The target is ferredoxin: MSSLTCSLVKERCIACGLCAVYAPEIFDYDEEGIVLFTQEPTSTHQYIANDQYDATLKAYQKCPVRAILIEKE

The starting binder is a nanobody, numbered sequentially along its chain: DVQLVESGGGLVQPGGSLRLSCAASGRPVSEYINGWFRQAPGKEREFVVAINTLGITADAVSLEGRFTISRDNAKNTVYLQINSLRPEDTAVYYCASREEYRGKAWVYEGSWDYWGQGTLVTVSS

In silico complex, binder last:
Amino acid sequence: MSSLTCSLVKERCIACGLCAVYAPEIFDYDEEGIVLFTQEPTSTHQYIANDQYDATLKAYQKCPVRAILIEKE
Amino acid sequence: DVQLVESGGGLVQPGGSLRLSCAASGRPVSEYINGWFRQAPGKEREFVVAINTLGITADAVSLEGRFTISRDNAKNTVYLQINSLRPEDTAVYYCASREEYRGKAWVYEGSWDYWGQGTLVTVSS
């Protein structure tokens, strides 16, 4: 069974806010509109629970600047 | 000091396409983040798509890539191309612009400085 790890490249983020709208359980944004993890706002890496895979992958796919990175293990 | 005027709304058939225009005056559209919002009857105004000064775009996931923003700097005009129109796309469409200054997320309507009066798109059911 593979696991999914999500990484944030915050310096790429354009502050659109869409990943937090689509996947609010995973993503939020700071006062500047820069993406962060809802549960671990200071982290840039998080393991993703199986039931959040689809939402996380869609946020990854929709980010035009690749500020959200995905790694399967 | 920026005025935005939308045009191109009207009645369209389901499955059709429509291009909305947003003519800007005051300052060049290339100096702003430009975007489109829409408001269906009885609903709050929602983010559709935007383009920043570098030409990078982001659109709402729920719109399934059917909405494309573009910009013509020579005409100082922003466009919204709407494809595969559906009855639920019926709404007043607003163009908006905001300073490049990064202070709040694009999806937050309160972060937008200038707004047009809106143009109505009706998709027959």
């Amino acid at each position: 069974m593979s696991s999914l790890t999500c990484s944030l490249v915050k310096e790429r983020c354009i502050a659109c806010g869409l990943c937090a709208v689509y996947a609010p359980e995973i993503f939020d944004y700071d006062e500047e509109g820069i993406v962060l993890f809802t549960q671990e706002p200071t982290s840039t890496h998080q393991y993703i629970a199986n039931d959040q895979y689809d939402a996380t992958l869609k946020a990854y796919q929709k980010c035009p600047v690749r500020a959200i990175l995905i790694e399967k293990e | 000091d920026v005025q935005l005027v939308e045009s191109g709304g009207g009645l369209v058939q389901p499955g059709g396409s429509l291009r909305l225009s947003c003519a800007a005056s005051g300052r060049p559209v290339s100096e702003y983040i430009n975007g489109w919002f829409r408001q269906a009857p009885g609903k709050e105004r929602e983010f559709v798509v935007a383009i920043n000064t570098l030409g990078i775009t982001a659109d709402a996931v729920s719109l399934e890539g059917r909405f494309t923003i573009s910009r013509d700097n020579a005409k100082n005009t922003v466009y919204l191309q709407i494809n595969s129109l559906r009855p639920e796309d019926t709404a007043v469409y607003y163009c908006a612009s905001r300073e490049e200054y990064r202070g709040k997320a694009w999806v937050y309507e309160g972060s937008w400085d200038y707004w047009g009066q809106g143009t109505l798109v009706t998709v027959s059911s």

Every structure and outcome here comes from computed predictions of the interface, with no affinity measured.

## Mutant 1: Gly103 and Trp106

The starting nanobody is the first template, the best design so far. Its CDR3 takes the substitutions Gly103 to Asn and Trp106 to Leu. Gly103 grazes the target's Glu31 and Glu32, while Trp106 packs against and hydrogen-bonds with the target's Ile14, Ala15 and Cys16 loop.

The mutant is less likely to bind, by the model, and finds no reliable pose. Leucine lacks the broad indole ring and its hydrogen-bond donor, a plausible cause, though the substitutions are not separated.

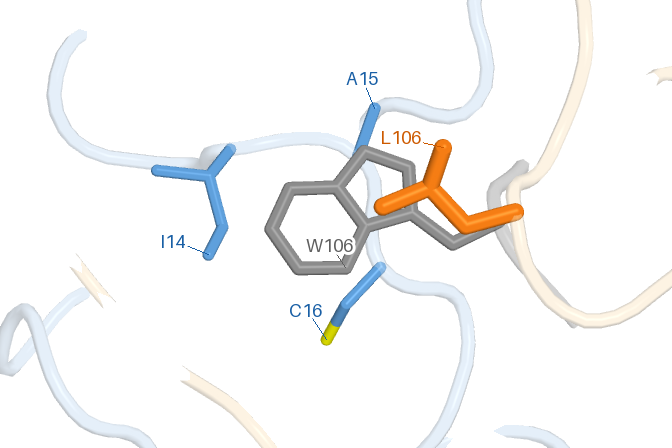
Trp106 to Leu, overlaid on the template's pose near Ile14, Ala15 and Cys16, with the old side chain gray, the new one orange and target residues blue. The close-ups each come from a single predicted structure, whose polar contacts are dashed; only those that persist from model to model count as bonds in the text.

## Mutant 2: Ala58 and Arg102

Ala58 to Gln alters a CDR2 residue resting on the target's Cys16. Arg102 to His alters a CDR3 residue that packs on the target's Ile34 and hydrogen-bonds to its Cys13 backbone.

Predicted affinity is much lower, and the pose is uncertain. Glutamine may crowd a snug site, or histidine may lack arginine's reach.

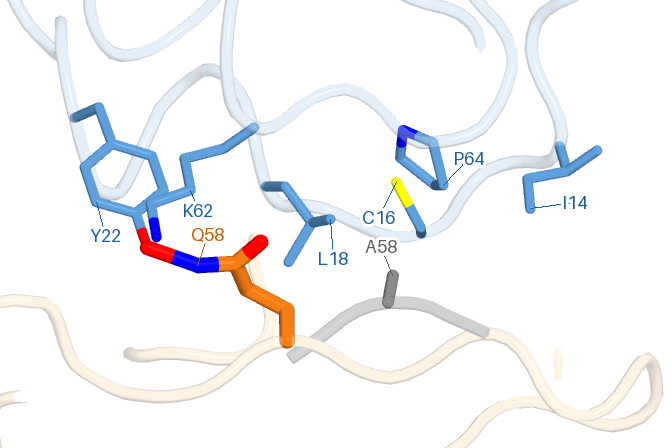
Ala58 to Gln, with target residues including Cys16, Leu18 and Pro64.

## Mutant 3: Lys104

The single substitution is Lys104 to Asn in CDR3. The lysine only brushes the target's Ala15, Glu31, Glu32 and Gly33.

This change is predicted to be advantageous, and the mutant becomes the template. The backbone of Asn104 hydrogen-bonds to the backbones of Glu31 and Glu32. Lysine looks suited to these acidic neighbors but makes no salt bridge, and asparagine may help the main chains align.

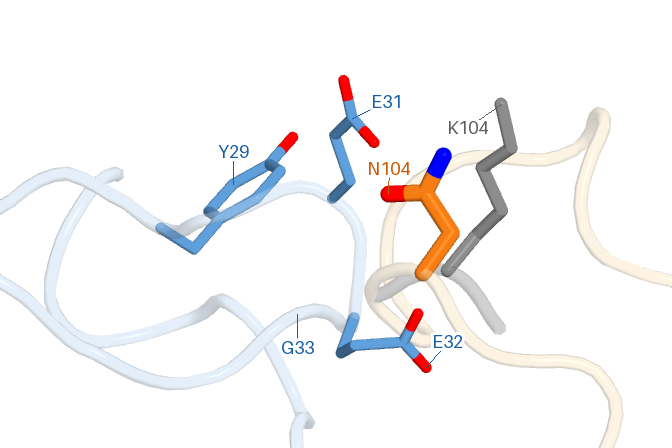
Lys104 to Asn, beside the target's Tyr29, Glu31, Glu32 and Gly33.

## Mutant 4: Asp59

Asp59 to Glu lengthens a CDR2 side chain that forms a salt bridge with Lys62, on a target helix.

Predicted affinity is lower. Glu59 loses the bridge and merely skims the target's Leu18. The charge is unchanged, so the extra methylene probably misplaces the carboxylate.

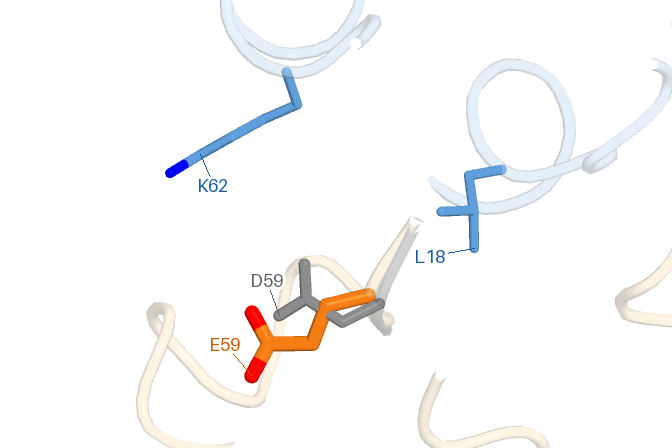
Asp59 to Glu, with the target's Leu18 and Lys62.

## Mutant 5: Asp59, Gly103 and Val107

This mutant combines Asp59 to Asn, Gly103 to Lys and Val107 to Thr. Asp59 pairs with the target's Lys62, and Gly103 lies lightly against its Glu31 and Glu32. Val107, in CDR3, packs on the target's Gly17 and Leu18 and shares a backbone hydrogen bond with Cys16.

By the model, binding is less likely, and no dependable pose emerges. Neutralizing Asp59 or placing a hydroxyl against a nonpolar patch could each contribute; the lysine's role is unknown.

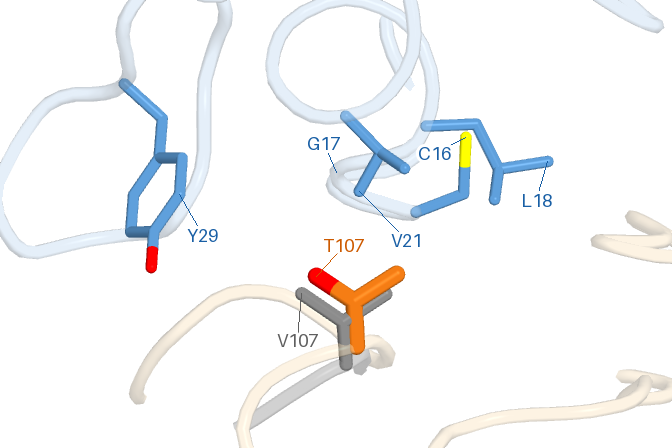
Val107 to Thr, near the target's Cys16, Gly17, Leu18, Val21 and Tyr29.

## Mutant 6: Ile56, Asp59 and Ala105

Here Ile56 to Val and Asp59 to Asn in CDR2 join Ala105 to Arg in CDR3. Ile56 lies against the target's Ile14, Pro64 and Val65, Asp59 bridges to its Lys62, and Ala105 sits on its Tyr29.

The combination is predicted to be severely damaging, leaving the binder's position unresolved. Possible causes are thinner packing at 56, lost charge at 59 and crowding at 105.

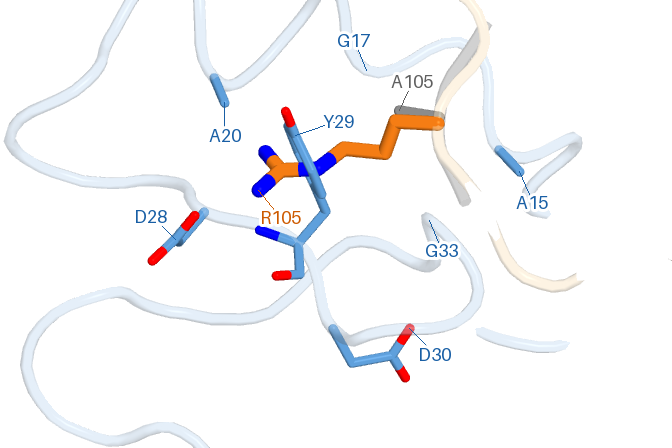
Ala105 to Arg, overlaid on the template's pose near target residues including Asp28, Tyr29 and Asp30.

## Mutant 7: Glu99 and Tyr108

CDR3 receives Glu99 to Asp and Tyr108 to Glu. Neither original residue keeps a steady contact with the target.

Predicted affinity is higher, and both substitutions enter the template. Asp99 still makes no lasting contact, but Glu108 packs against and hydrogen-bonds to Tyr29 on a target strand. A carboxylate is a good acceptor for a tyrosine hydroxyl, making Glu108 the likelier contributor, though it is not tested alone.

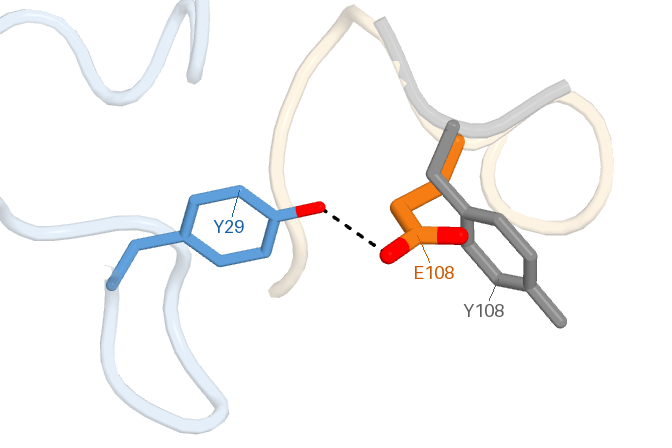
Tyr108 to Glu, beside the target's Tyr29.

## Mutant 8: Trp106

Trp106 to Asp replaces the ring that covers the target's Ile14, Ala15 and Cys16, at a position that also hydrogen-bonds to their backbone.

The mutant is far less likely to bind, by the model, and has no trustworthy pose. This isolated substitution shows how much the prediction depends on Trp106. A small charged group presumably cannot cover the largely nonpolar loop and is costly to bury.

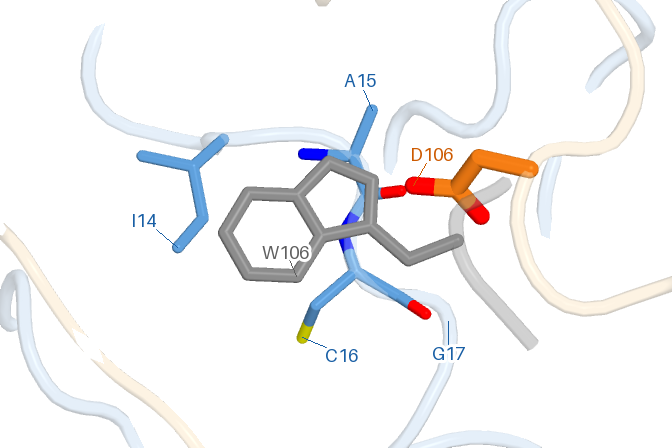
Trp106 to Asp, overlaid on the template's pose at the target's Ile14 through Gly17.

## Mutant 9: Asn52 and Thr57

Asn52 to Phe and Thr57 to Leu enlarge CDR2 residues that make only glancing contact with the target's Ile14 and Pro64, respectively.

Predicted affinity drops sharply, and the model cannot place the binder with confidence. The light original contacts do not explain this. The bulkier hydrophobic groups may clash or reshape CDR2.

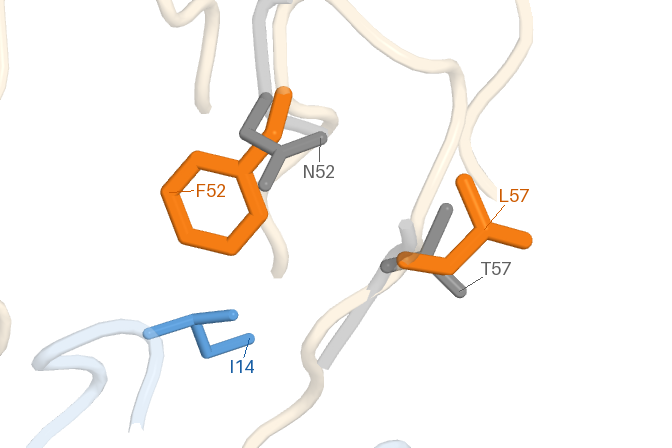
Asn52 to Phe and Thr57 to Leu, overlaid on the template's pose near the target's Ile14.

## Mutant 10: Thr57, Asp59 and Gly103

The substitutions are Thr57 to Ser, Asp59 to Glu and Gly103 to Asn. Thr57 grazes the target's Pro64, and Gly103 its Glu31 to Gly33 stretch. In this template's model, Asp59 only skims the target's Leu18.

Together they are predicted to be strongly damaging. Ser57 and Glu59 keep the same faint contacts, while Asn103 packs on Glu32, so contacts offer little explanation. Glu59 is a suspect because it lowers predicted affinity alone in mutant 4.

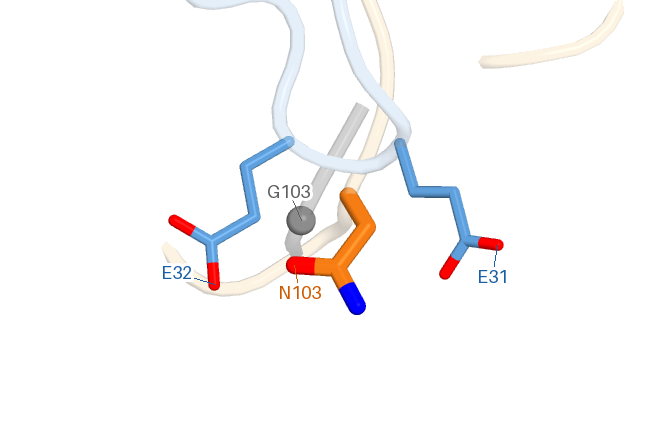
Gly103 to Asn, beside the target's Glu31 and Glu32.

## Mutant 11: Tyr101, Ala105 and Val107

CDR3 takes Tyr101 to Lys, Ala105 to Pro and Val107 to Ile. Tyr101 has no persistent target contact, and Ala105 rests on the target's Tyr29. Besides its backbone bond to Cys16, Val107 now packs on the target's Gly17, Leu18, Val21 and Tyr29.

The model rates binding as less likely. Lys101 makes no steady contact, and Pro105 adds packing on Gly33. Ile107 keeps Cys16, Gly17 and Leu18 but loses Val21 and Tyr29. Its extra carbon, or the rigid proline, may shift the loop.

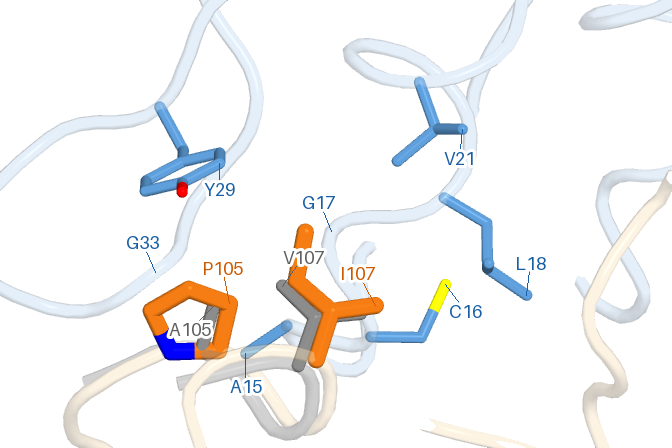
Val107 to Ile and Ala105 to Pro, with target residues including Leu18, Val21, Tyr29 and Gly33.

## Mutant 12: Ile56, Ala105 and Val107

Ile56 to Pro accompanies Ala105 to Ile and Val107 to Tyr. Ile56 covers the target's Ile14, Pro64 and Val65. Ala105 and Val107 both meet its Tyr29, with Val107 also spanning Cys16 to Leu18 and Val21.

Predicted affinity is far lower, with no convincing pose. The larger CDR3 side chains may overfill their space, and proline may distort CDR2.

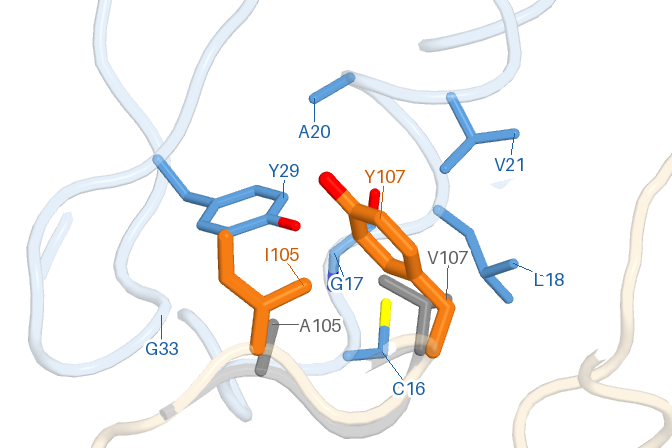
Val107 to Tyr and Ala105 to Ile, overlaid on the template's pose near the target's Leu18, Val21 and Tyr29.

## Mutant 13: Ile33 and Thr57

Ile33 to Val in CDR1 and Thr57 to Ser in CDR2 each remove a methyl group. Ile33 has no regular target contact, and Thr57 just reaches the target's Pro64.

This mutant is more likely to bind, by the model, and becomes the template. Contacts at both positions are unchanged and do not account for the gain. Ser57 also appears in mutant 10, so its benefit in isolation is unknown.

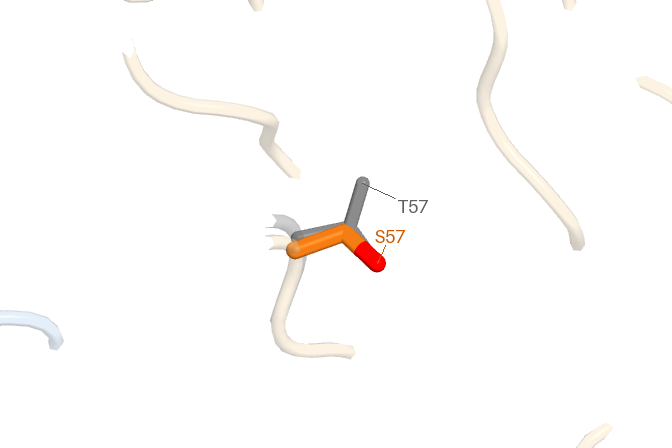
Thr57 to Ser, with no target residue close enough to be drawn.

## Mutant 14: Ala105 and Val107

Ala105 to Gly and Val107 to Ala trim the residues lying on the target's Tyr29 and, for Val107, on Cys16 to Leu18 and Val21.

The pair is predicted to be highly damaging. Both new residues touch the target only faintly, and the backbone bond from 107 to Cys16 disappears. The binder also loses Ala58's packing on the target's Cys16, Asn104's bond to Glu31 and Trp106's bond to the Ile14 backbone.

In exchange, its Ile56 packs on the target's Ile14, Tyr101 packs on Ala15, and Gly103 bonds to the Glu31 backbone. These scattered changes suggest that the small side chains being trimmed help seat the whole interface.

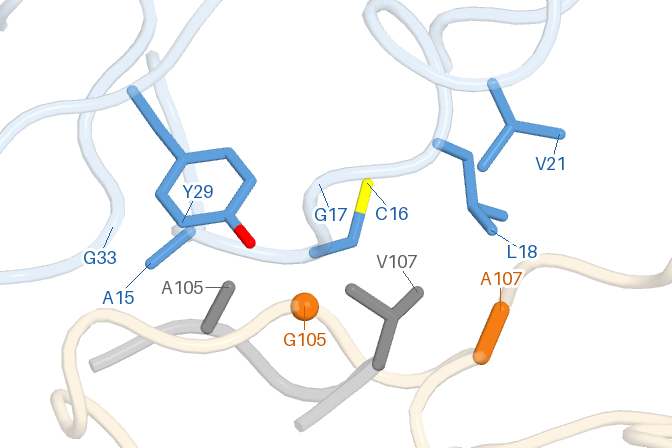
Val107 to Ala and Ala105 to Gly, with target residues including Cys16, Leu18, Val21 and Tyr29.

## Mutant 15: Val107

Val107 to Asn puts an amide where valine packs on the target's Gly17, Leu18, Val21 and Tyr29 and bonds to the Cys16 backbone.

Binding is much less likely, by the model, and the pose is unreliable. The amide probably gives up water without finding replacement partners. Mutants carrying Thr, Ile, Tyr or Ala here also fare worse, albeit with other substitutions, suggesting that both shape and hydrophobicity matter.

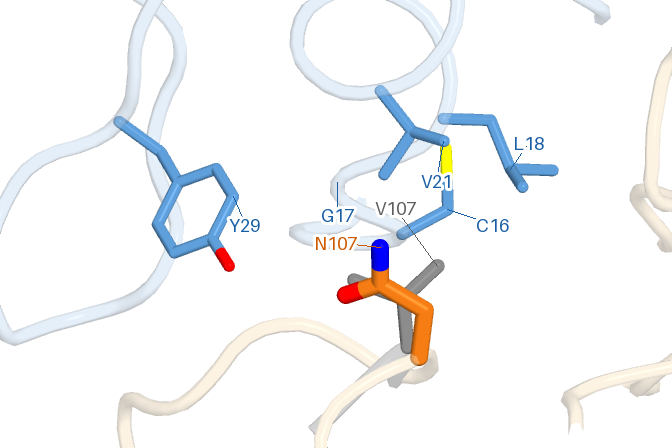
Val107 to Asn, overlaid on the template's pose among the target's Cys16, Gly17, Leu18, Val21 and Tyr29.

## Mutant 16: Ile56 and Ala58

Ile56 to Val and Ala58 to Gly shorten CDR2 side chains. In this template, Ile56 packs on the target's Pro64 and Val65, and Ala58 on its Cys16 and Pro64.

Predicted affinity falls steeply, and no clear pose remains. The lost methyl groups may leave gaps against these nonpolar loops, and glycine may loosen CDR2.

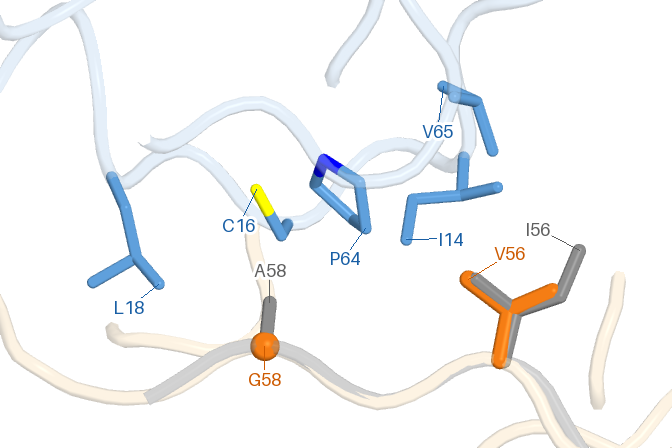
Ile56 to Val and Ala58 to Gly, overlaid on the template's pose near the target's Cys16, Pro64 and Val65.

## Mutant 17: Asp59, Asn104 and Glu108

This mutant carries Asp59 to Lys, Asn104 to Asp and Glu108 to Asp. Asp59 forms its salt bridge with the target's Lys62, Asn104 bonds to the target's Glu31 backbone, and Glu108 packs on and bonds to its Tyr29.

The set is predicted to be very damaging, and the complex cannot be confidently modelled. Lys59 would face another lysine, Asp104 would sit beside glutamates, and Asp108 may fall short of Tyr29. Their shares of the loss cannot be separated.

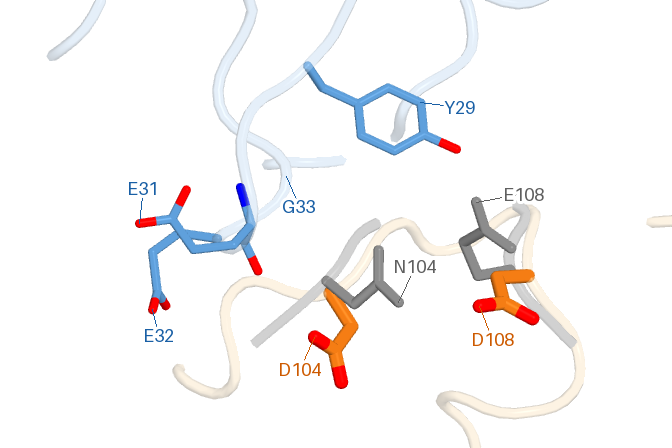
Asn104 to Asp and Glu108 to Asp, overlaid on the template's pose near the target's Tyr29, Glu31 and Glu32.

## Mutant 18: Pro28, Gly103 and Gly110

Pro28 to Lys in CDR1 joins Gly103 to Asn and Gly110 to Ser in CDR3. Only Gly103 has any regular contact, brushing the target's Glu31 and Glu32.

Predicted affinity is higher, making this the new template. The substituted positions gain no contacts, but the binder's Arg102 now packs on Glu32 and forms a salt bridge with it. Replacing glycines may steady CDR3 in a suitable shape. Asn103 also occurs in the poorer mutants 1 and 10, so it cannot be credited alone.

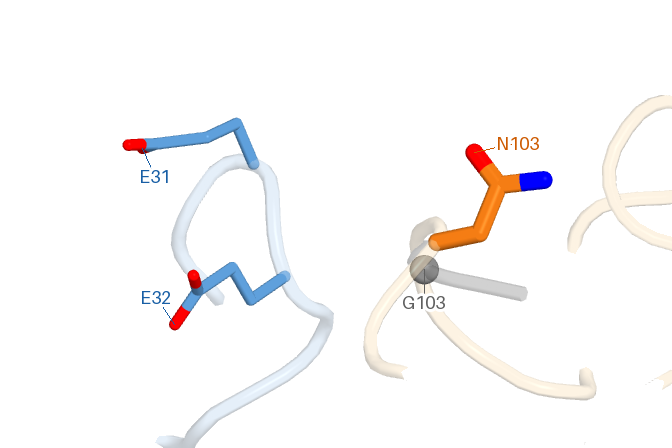
Gly103 to Asn, next to the target's Glu31 and Glu32.

## Mutant 19: Arg102 and Glu108

The substitutions are Arg102 to Gly and Glu108 to Asp. Arg102 packs on the target's Glu32 and Ile34 and pairs with Glu32's charge, while Glu108 packs on and hydrogen-bonds to the target's Tyr29.

The mutant is less likely to bind, by the model. Gly102 only grazes Glu31 and Glu32, and Asp108 scarcely reaches Tyr29. Both positions appear to need side-chain length to deliver their charged groups.

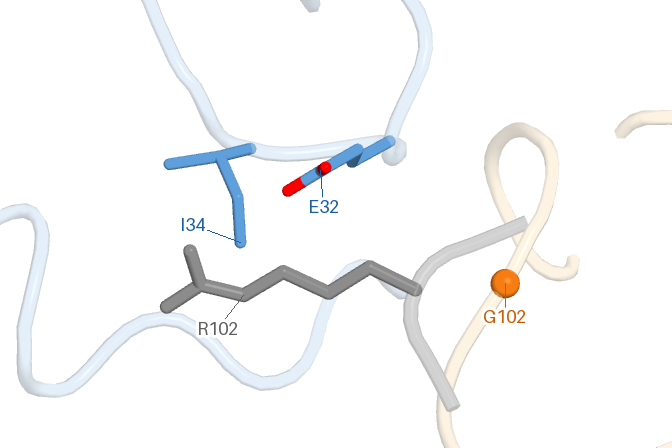
Arg102 to Gly, with the target's Glu32 and Ile34.

## What the predictions favor

The best design is mutant 18: DVQLVESGGGLVQPGGSLRLSCAASGRKVSEYVNGWFRQAPGKEREFVVAINTLGISADAVSLEGRFTISRDNAKNTVYLQINSLRPEDTAVYYCASRDEYRNNAWVEESSWDYWGQGTLVTVSS

It carries Pro28 to Lys, Ile33 to Val, Thr57 to Ser, Glu99 to Asp, Gly103 to Asn, Lys104 to Asn, Tyr108 to Glu and Gly110 to Ser. Its predicted affinity is much higher than that of the start, with moderate confidence in the interface.

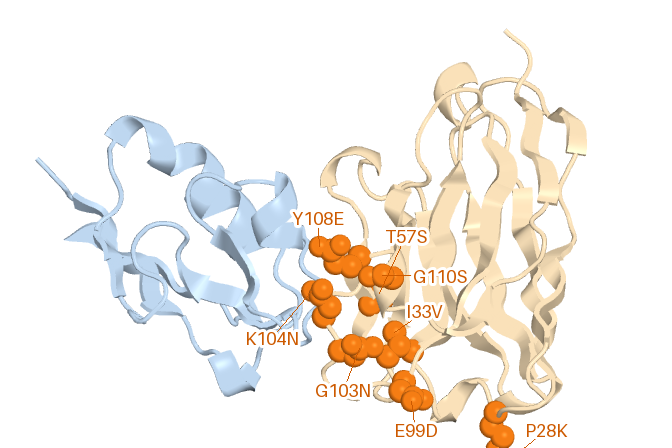
The final complex, with the target pale blue, the binder pale orange and side chains that differ from the start as orange spheres.

The predictions favor a closely fitted nonpolar center. The binder's Trp106 supplies a large ring over the target's Ile14 to Cys16 loop. Val107 supplies a compact hydrophobic group against Gly17, Leu18, Val21 and Tyr29, with small Ala105 alongside. In CDR2, the binder's Ile56 and Ala58 cover the target's Pro64, Val65 and Cys16. The framework residues Phe47 and Val61, never varied, rest on the target's helices at Leu18, Tyr22 and Lys62.

Around that center, the model prefers polar residues of the appropriate reach: on the binder, Asp59 for the target's Lys62, Arg102 for its Glu32, Glu108 for its Tyr29, and Asn104 for backbone pairing with its Glu31.

The clearest things to avoid, each tested alone, are aspartate at binder position 106, asparagine at 107 and glutamate at 59. Combined substitutions also argue against resizing 56, 58, 105 or 107, adding bulk at 52 and 57, and shortening 102 or 108.